# Designing a Minibinder Against the Ribosomal Protein bS6

The target is bS6, a protein of the small ribosomal subunit, here from a Candidatus Saccharibacteria bacterium. The structures and the shifts in binding described below are a computer model's predictions; nobody has measured them.

Target sequence: MNKYELAVLYHPDLEVDLDKGEMRVKKIIDDNKGKIVDTDIWGKKKLAYPINKLESAVYVFYTVELNPTVLAKIEATLNITDEVIRYLIVKIDEKEQAKIKELKETAEKKKAQQVTENTQAQEETEE

The site combines a sheet, a loop and a helix. The target's strands present aromatic residues (Trp42, Tyr59, Phe61) beside charged ones (Glu5, Asp40, Lys45, Lys46). A loop from Leu47 to Lys53 borders the sheet, and a helix running from Glu96 to Lys110 lies along another side.

The binder is a 76-residue minibinder that meets this surface mostly with its own strands. Each round tried one or more mutations on the parent, the best design so far.

Starting binder: SDDDAYYYMRVLSLPDENGKAAMSYRRAIITKKEMKEAMKEYKLEIVERDEENGTIIAQASDKKAAYLFKFSLIAN

A model of the two together, with the target as the first chain:
């Protein structure tokens, strides 16, 4: 199992019924023994040029766990799914994810050190 | 402080082509300064700002493609 990011552009009419599109995609993932572990809805955005005569789309990004052997089948099914205008599946870079975690941990340590230094300075002033 | 802030930048490029797989995607970890420079360089128009979650969505286009940027605060 690898982690992938699945970007989907849905038909703009789904803005008011996004659950319909998301259930279709969830079924595609579930039928291939995958799992959606996160959903990031970017919302409806205007397209710079028409796609299938459509001037907007709803952008949703999924984090999914998939066996790499099923990617071709998933893409073939997405290609024939009417609710989906465009899609892209990209493998998640685990090195990049580890760096994000490191940056968060460093910031937390820096905040803790700053609080300690401020407390020590206050005590010295009161003496 | 703002000087210590890092963002996860995600850029979706949508070229003027046919086919459902005609997209590309780029990711980077950037500083706040680099984000401001990218906004100026690409003439990004902010279309959504969510201060609670620390995210900014911005757009641009050129003769080749439309671009959708999302910047997500990692640390400050």
């Amino acid at each position: 199992m690898n982690k992938y990011e699945l970007a989907v552009l849905y038909h703009p009419d789904l803005e008011v019924d996004l659950d319909k599109g998301e259930m279709r995609v969830k079924k595609i993932i579930d039928d291939n023994k995958g799992k959606i572990v996160d959903t990031d809805i970017w919302g409806k955005k205007k397209l710079a040029y028409p796609i299938n005569k459509l001037e907007s789309a709803v952008y949703v990004f999924y984090t999914v766990e998939l066996n790499p052997t099923v990617l071709a089948k998933i893409e073939a099914t997405l290609n024939i799914t009417d609710e989906v205008i465009r899609y892209l599946i990209v493998k998640i870079d685990e090195k990049e994810q580890a760096k994000i975690k490191e940056l968060k941990e460093t910031a937390e340590k820096k905040k803790a050190q700053q609080v300690t230094e401020n407390t020590q300075a206050q005590e010295e002033t009161e003496e | 402080s703002d000087d210590d802030a890092y963002y996860y930048m995600r850029v979706l490029s949508l070229p003027d082509e046919n086919g459902k797989a005609a997209m590309s995607y780029r990711r980077a970890i950037i500083t706040k300064k680099e984000m401001k420079e990218a906004m100026k360089e690409y003439k990004l128009e902010i279309v959504e700002r969510d201060e609670e979650n620390g995210t900014i969505i911005a757009q641009a286009s050129d003769k080749k493609a439309a671009y959708l940027f999302k910047f997500s605060l990692i640390a400050n």

## Arg10 to His, Ala21 to Val, Gln59 to Ser

Arg10, on the binder's first strand, formed salt bridges with the target's Glu5 and Asp40 and lay against Trp42. Ala21, in a loop, had no steady target contact, and Gln59, on the fourth strand, only grazed Lys46.

The trio was predicted to bind worse, so the parent stayed. His10 still met Trp42 but lost both salt bridges, and Ser59 lost its slight contact. Histidine is shorter and usually carries little positive charge, which probably made it a poor partner for two acids.

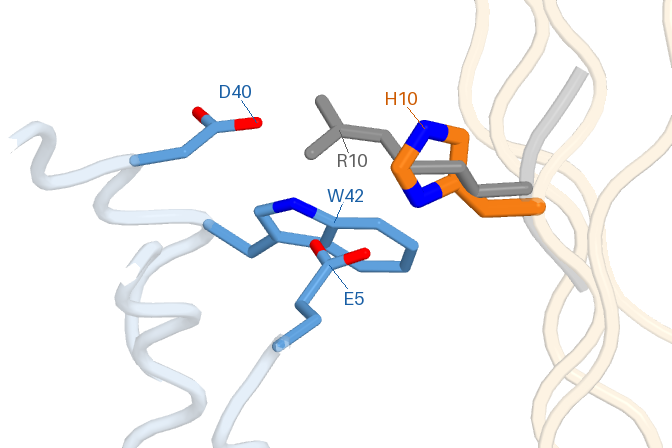
Arg10 to His, with the old side chain in gray, the new one in orange and the target's Glu5, Asp40 and Trp42 in blue. Dashes in these pictures mark polar contacts in a single prediction; some don't hold up in repeat predictions, and the text doesn't count them.

## Leu12 to Ile, Lys20 to Arg, Glu48 to Val

Leu12, on the first strand, sat against the target's Tyr59 and Phe61. Lys20 was in a loop away from the target, while Glu48, on the third strand, paired with Lys45.

The calculation strongly disfavored this set, and the parent was kept. The model found no dependable placement for the variant, so there were no new contacts to read. The cause could lie with any of the three mutations or their combination.

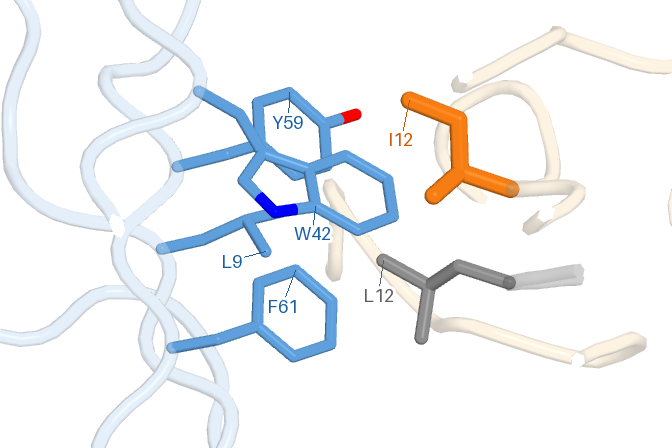
Leu12 to Ile, laid onto the earlier design's pose, near the target's Leu9, Trp42, Tyr59 and Phe61.

## Asn18 to Ala, Lys20 to Ile, Lys70 to Ile

Asn18 and Lys20 were loop residues without steady target contacts. Lys70, on the fifth strand, formed a salt bridge with the target's Asp40 and lay along Trp42.

Predicted binding was far weaker, and the parent went forward unchanged. Again the modelled complex was too uncertain to interpret. Isoleucine cannot pair with Asp40, a likely handicap, though the other two changes may have contributed.

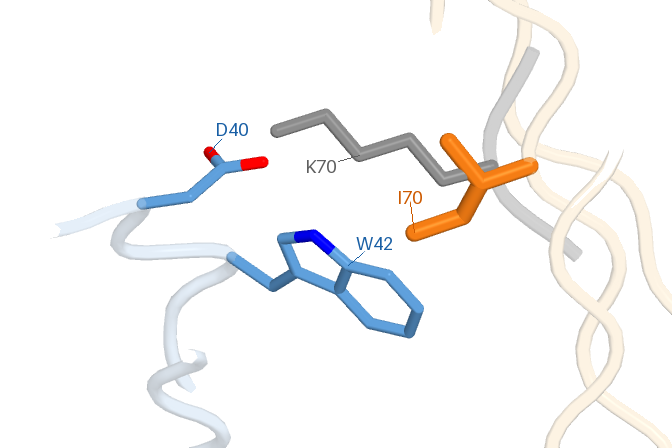
Lys70 to Ile, near the target's Asp40 and Trp42.

## Arg10 to Val, Leu12 to Val, Glu48 to Asp

This round returned to three contact positions: Arg10 with its two acidic partners and Trp42, Leu12 against Tyr59 and Phe61, and Glu48 paired with Lys45.

The combination was predicted to be harmful, and the parent stayed. Val10 kept only Trp42, Val12 kept Phe61 but lost Tyr59, and Asp48 preserved the salt bridge with Lys45. Elsewhere, the binder's Arg27 gained a salt bridge with the target's Glu96. Valine is smaller than leucine and has no charge to replace arginine's, so lost reach and lost pairing are both plausible reasons.

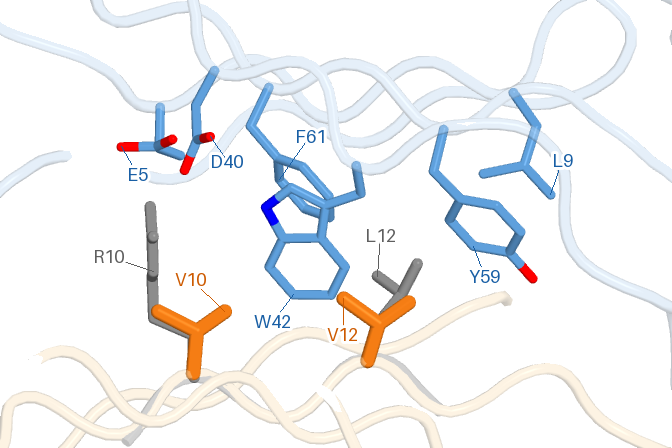
Leu12 to Val and Arg10 to Val, near the target's Glu5, Leu9, Asp40, Trp42, Tyr59 and Phe61.

## Leu68 to Ile

Leu68, on the fifth strand, rested against the target's Trp42, Lys45 and Tyr59. This mutation was tried alone.

It was predicted to bind far better and became the new parent. Ile68 touched the same three residues. Around it, Gln59 gained a hydrogen bond to the backbone of Lys46, while a few contacts made by Asp16, Met23 and Tyr25 disappeared. Isoleucine matches leucine in size but branches closer to the backbone, which may suit this spot; the contacts alone do not account for so large a gain.

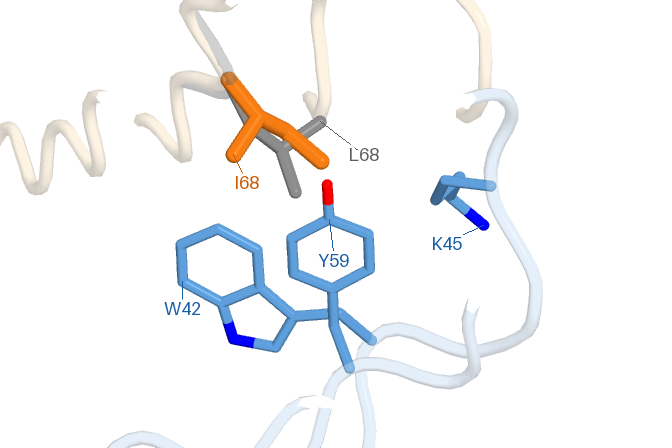
Leu68 to Ile, near the target's Trp42, Lys45 and Tyr59.

## Tyr8 to Glu

Tyr8, on the first strand, hydrogen-bonded to the target's Glu96 and lay against that residue and Ile100, on the helix.

The swap was predicted to be harmless, with binding about the same, and the parent was retained. Glu8 made only slight contact with Ile100 and Lys104. Arg10 and Tyr25 also lost some of their contacts, including their links to Glu5. A negative side chain here has an acid, Glu96, and a base, Lys104, nearby, so repulsion and attraction may roughly have offset each other.

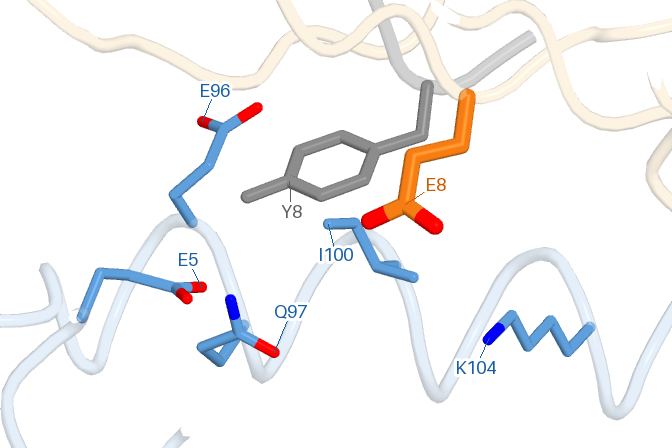
Tyr8 to Glu, near the target's Glu5, Glu96, Gln97, Ile100 and Lys104.

## Tyr8 to Trp, Arg10 to Asn, Tyr25 to Lys

Tyr8 and Arg10 held the roles already described. Tyr25, on the second strand, hydrogen-bonded to the target's Glu5 and sat against Glu5, Phe61 and Val90.

Predicted binding was far weaker, and the parent remained. Trp8 kept Glu96 and Ile100. Asn10 kept Trp42 but neither salt bridge, and Lys25 paired with Glu5 and still met Phe61, but lost Val90. One new salt bridge probably did not repay the lost arginine pairings and aromatic surface, though the three effects cannot be separated.

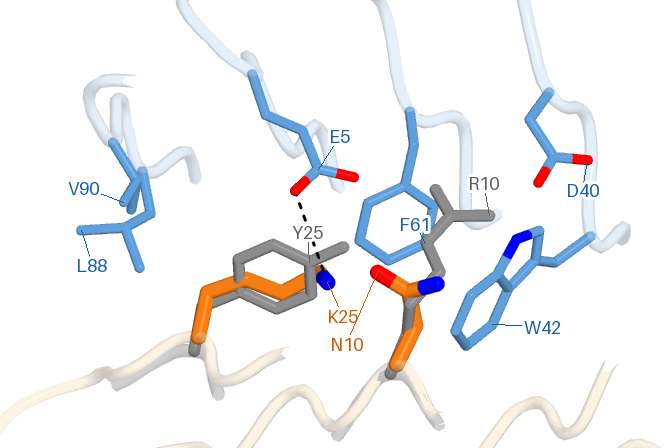
Tyr25 to Lys and Arg10 to Asn, near the target's Glu5, Asp40, Trp42, Phe61, Leu88 and Val90.

## Lys36 to Glu, Glu51 to Asp, Ala60 to Gly

These residues sat on the binder's helix, in a loop and on the fourth strand. None had a steady contact with the target.

Together they were favored by the calculation, and all three were carried forward. The new residues did not touch the target either. The one visible shift was that Asp16 replaced Glu17 against the target's Tyr49. The contacts do not explain the gain or show which mutation mattered.

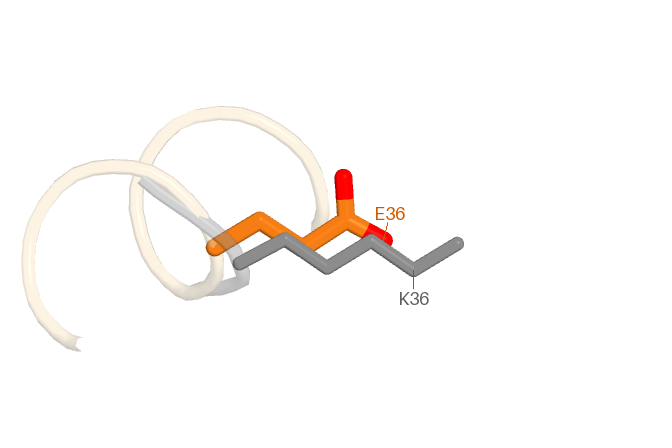
Lys36 to Glu, with no target residue close enough to be drawn.

## Tyr8 to Arg, Ile57 to Val, Ile68 to Trp

In this parent, Tyr8 lay against the target's Glu96 and Ile100 and hydrogen-bonded to Gln97. Ile57, on the fourth strand, touched Trp42 and Lys45, and Ile68 covered Trp42, Lys45 and Tyr59.

The set was predicted to bind far worse and was dropped. Arg8 merely brushed Ile100, and Val57 retained a slight touch on Lys45. Trp68 gained a hydrogen bond to Tyr59 but lost Trp42. Tryptophan is much bulkier than isoleucine and may have crowded the site, but all three mutations changed contacts.

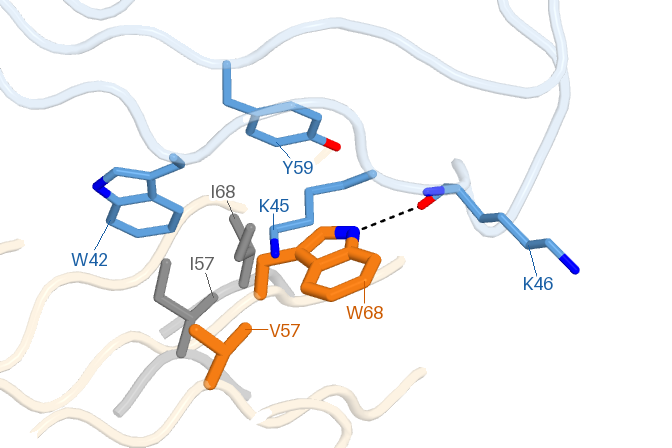
Ile68 to Trp and Ile57 to Val, near the target's Trp42, Lys45, Lys46 and Tyr59.

## Met23 to Ala, Gln59 to Glu, Lys70 to Arg

Met23, in a loop, sat against the target's Arg86, Tyr87 and Leu88. Gln59 hydrogen-bonded to the backbone of Lys46, and Lys70 paired with Asp40 beside Trp42.

The calculation came out heavily against the trio, so the parent stayed. No reliable pose emerged. Alanine gives up most of methionine's greasy reach, a possible cost, but the result cannot be assigned to one position.

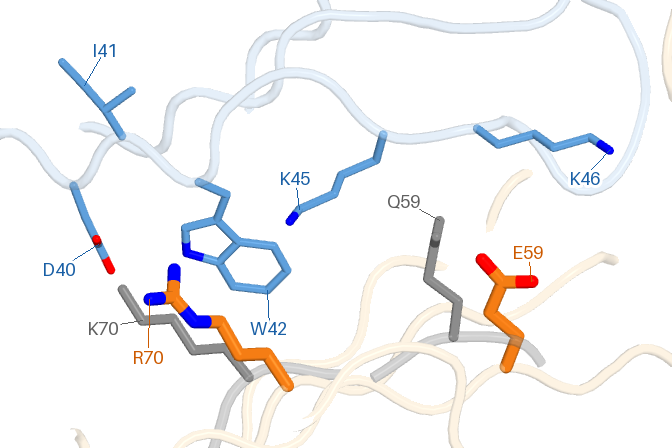
Lys70 to Arg and Gln59 to Glu, near the target's Asp40, Ile41, Trp42, Lys45 and Lys46.

## Tyr8 to Glu, Asp16 to Pro, Ala66 to Gln

Tyr8 held its place by the target's helix, and Asp16, in a loop, lay against Tyr49. Ala66, on the fifth strand, only skimmed Ala48 and Tyr49.

Predicted binding was stronger, and all three mutations joined the parent. Glu8 formed a salt bridge with Lys104, and Pro16 stayed on Tyr49. Gln66 reached Leu47, Ala48 and Tyr49, and its side chain hydrogen-bonded to the backbone of the latter two. Nearby, Glu17 gained contact with Ile51 and a hydrogen bond to the backbone of Asn52. Glutamine's longer, polar side chain probably suited the loop better than alanine's, although the gain belongs to the set.

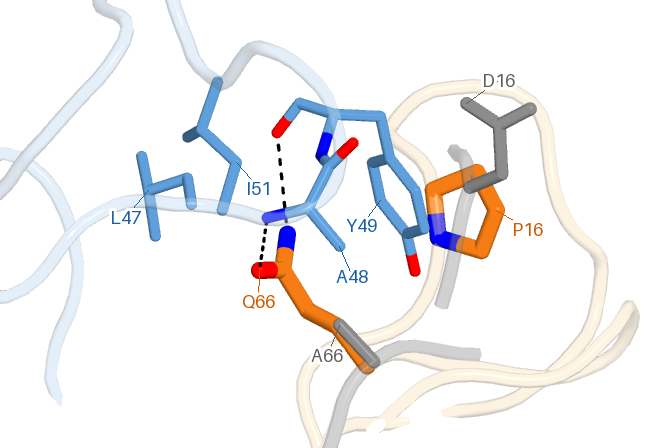
Ala66 to Gln and Asp16 to Pro, near the target's Leu47, Ala48, Tyr49 and Ile51.

## Leu14 to Phe, Gln59 to Tyr, Ala75 to Tyr

Leu14, on the first strand, touched the target's Leu9 and Ile51, and its backbone hydrogen-bonded to Tyr49. Gln59 held the backbone of Lys46, and Ala75, in a loop, grazed Ala107.

This set was predicted to be very harmful, leaving the parent in place. Phe14 lost Ile51, and Tyr59 exchanged the Lys46 bond for contact with Ala48. Tyr75 did gain Ala107 and Lys111. Meanwhile, Glu8 lost Lys104, and Arg10 lost both Asp40 and Trp42. The larger side chains may have disturbed the fit.

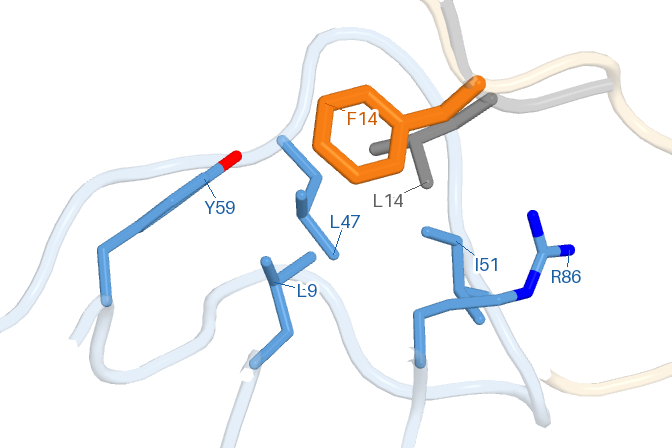
Leu14 to Phe, near the target's Leu9, Leu47, Ile51, Tyr59 and Arg86.

## Pro16 to Asp, Gln66 to Ser, Ile68 to Leu

Pro16 lay on the target's Tyr49, Gln66 gripped the loop from Leu47 to Tyr49, and Ile68 covered Trp42, Lys45 and Tyr59.

The combination was predicted to bind worse, and the parent held. Asp16 had no steady contact, Ser66 only skimmed Ala48 and Tyr49, and Leu68 kept all three neighbors. Serine is probably too short to replace glutamine's hold on the loop.

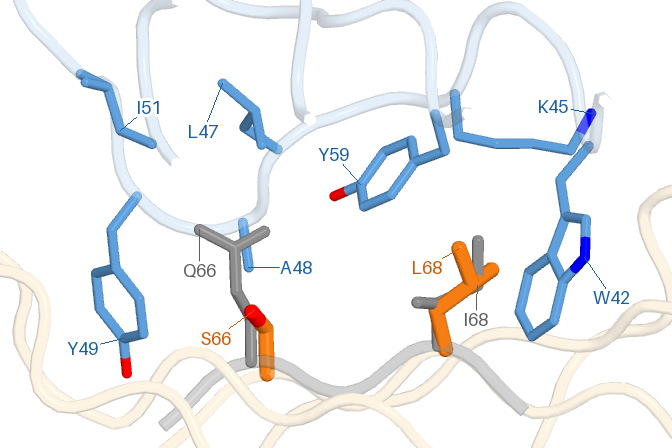
Gln66 to Ser and Ile68 to Leu, near the target's Trp42, Lys45, Leu47, Ala48, Tyr49, Ile51 and Tyr59.

## Leu12 to Arg

Leu12 still sat against the target's Tyr59 and Phe61. Here it changed alone.

The mutation was strongly disfavored by the calculation, and the parent was unchanged. The model gave no pose it could stand behind. A likely reason is that arginine brings a charge to a greasy, aromatic patch.

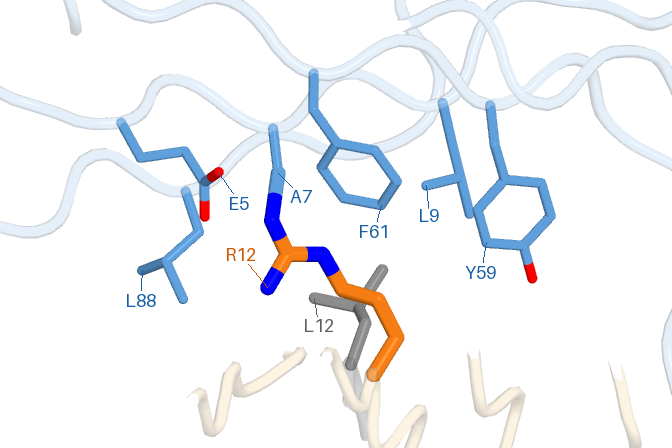
Leu12 to Arg, near the target's Glu5, Ala7, Leu9, Tyr59, Phe61 and Leu88.

## Met23 to Leu, Ala65 to Gly, Ile68 to Leu

Met23 touched the target's Arg86, Tyr87 and Leu88. Ala65, on the fifth strand, brushed Tyr49, and Ile68 kept its usual three neighbors.

Predicted binding fell sharply, so these mutations were not adopted. Leu23 lost Arg86, while Gly65 and Leu68 kept their contacts. Farther away, Glu8 lost its salt bridge and Pro16 its contact with Tyr49. Leucine's shorter reach may have hurt at position 23, but the blame remains shared.

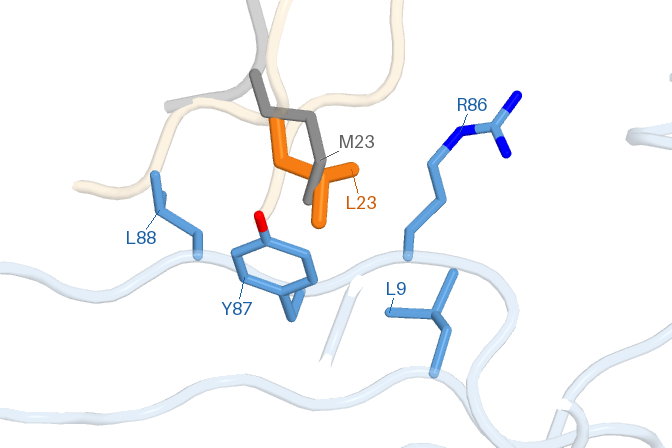
Met23 to Leu, near the target's Leu9, Arg86, Tyr87 and Leu88.

## Glu48 to Gln

Glu48, on the third strand, paired with the target's Lys45 through a salt bridge.

The calculation saw essentially no difference, and the parent kept its glutamate. Gln48 replaced the salt bridge with a hydrogen bond to Lys45. Retaining a polar partner for the lysine was apparently enough.

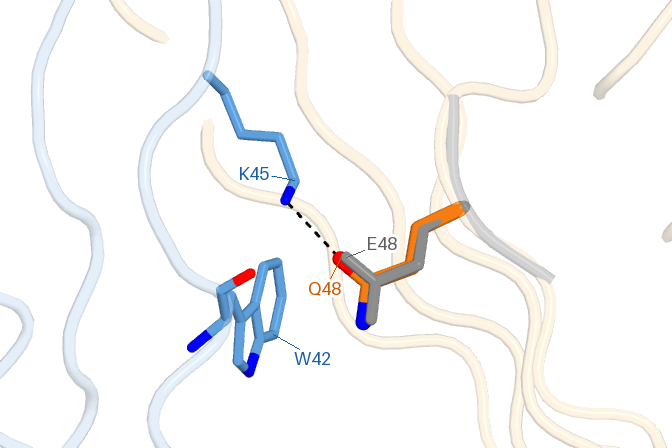
Glu48 to Gln, near the target's Trp42 and Lys45.

## The design that came out ahead

The best design was the parent formed when Glu8, Pro16 and Gln66 came together, on top of Ile68 and the trio Glu36, Asp51 and Gly60. It was predicted to bind far better than the starting binder.

Final binder: SDDDAYYEMRVLSLPPENGKAAMSYRRAIITKKEMEEAMKEYKLEIVERDDENGTIIAQGSDKKAQYIFKFSLIAN

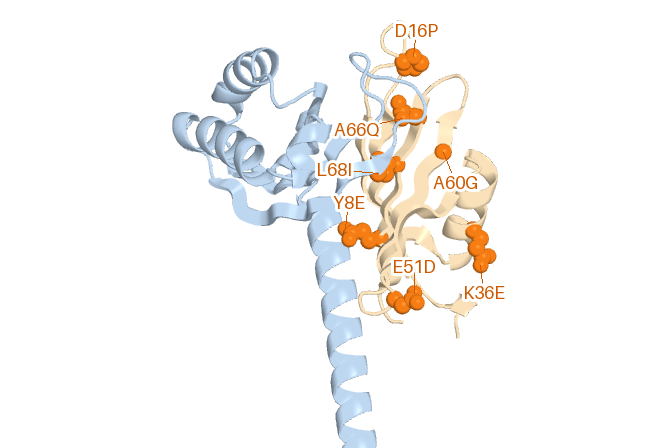
The whole final complex, with the target in pale blue, the binder in pale orange and side chains that differ from the start as orange spheres.

## What this target wants from a binder

The predictions favor a greasy center with charged and polar contacts around it. Position 12 calls for leucine against the target's Tyr59 and Phe61: arginine alone was strongly disfavored, and valine and isoleucine appeared only in losing sets. Position 68 favors isoleucine, the clearest single gain. Leucine there kept the same contacts but did worse, alone at the start and later in mixed sets; tryptophan also fell in a mixed set.

Around that center, the predictions favor keeping Arg10 and Lys70 near the target's Asp40 and Trp42. Every replacement at either position came in a losing set, including Lys70 to Arg, so positive charge alone may not suffice at 70. Position 48 needs a polar partner for Lys45, and glutamate and glutamine looked equivalent. At position 8, glutamate was neutral alone and later part of a winning set, where it met Lys104.

Along the loop from Leu47 to Asn52, the long, polar Gln66 and the compact Pro16 look favorable, though they arrived together and were reversed together. Met23, Leu14, Tyr25, Ile57 and Gln59 are best left alone, with the caution that their replacements were tested only in company. Finally, the gain from Glu36, Asp51 and Gly60 is a reminder that residues away from the interface can matter to a prediction, even when the contacts do not say why.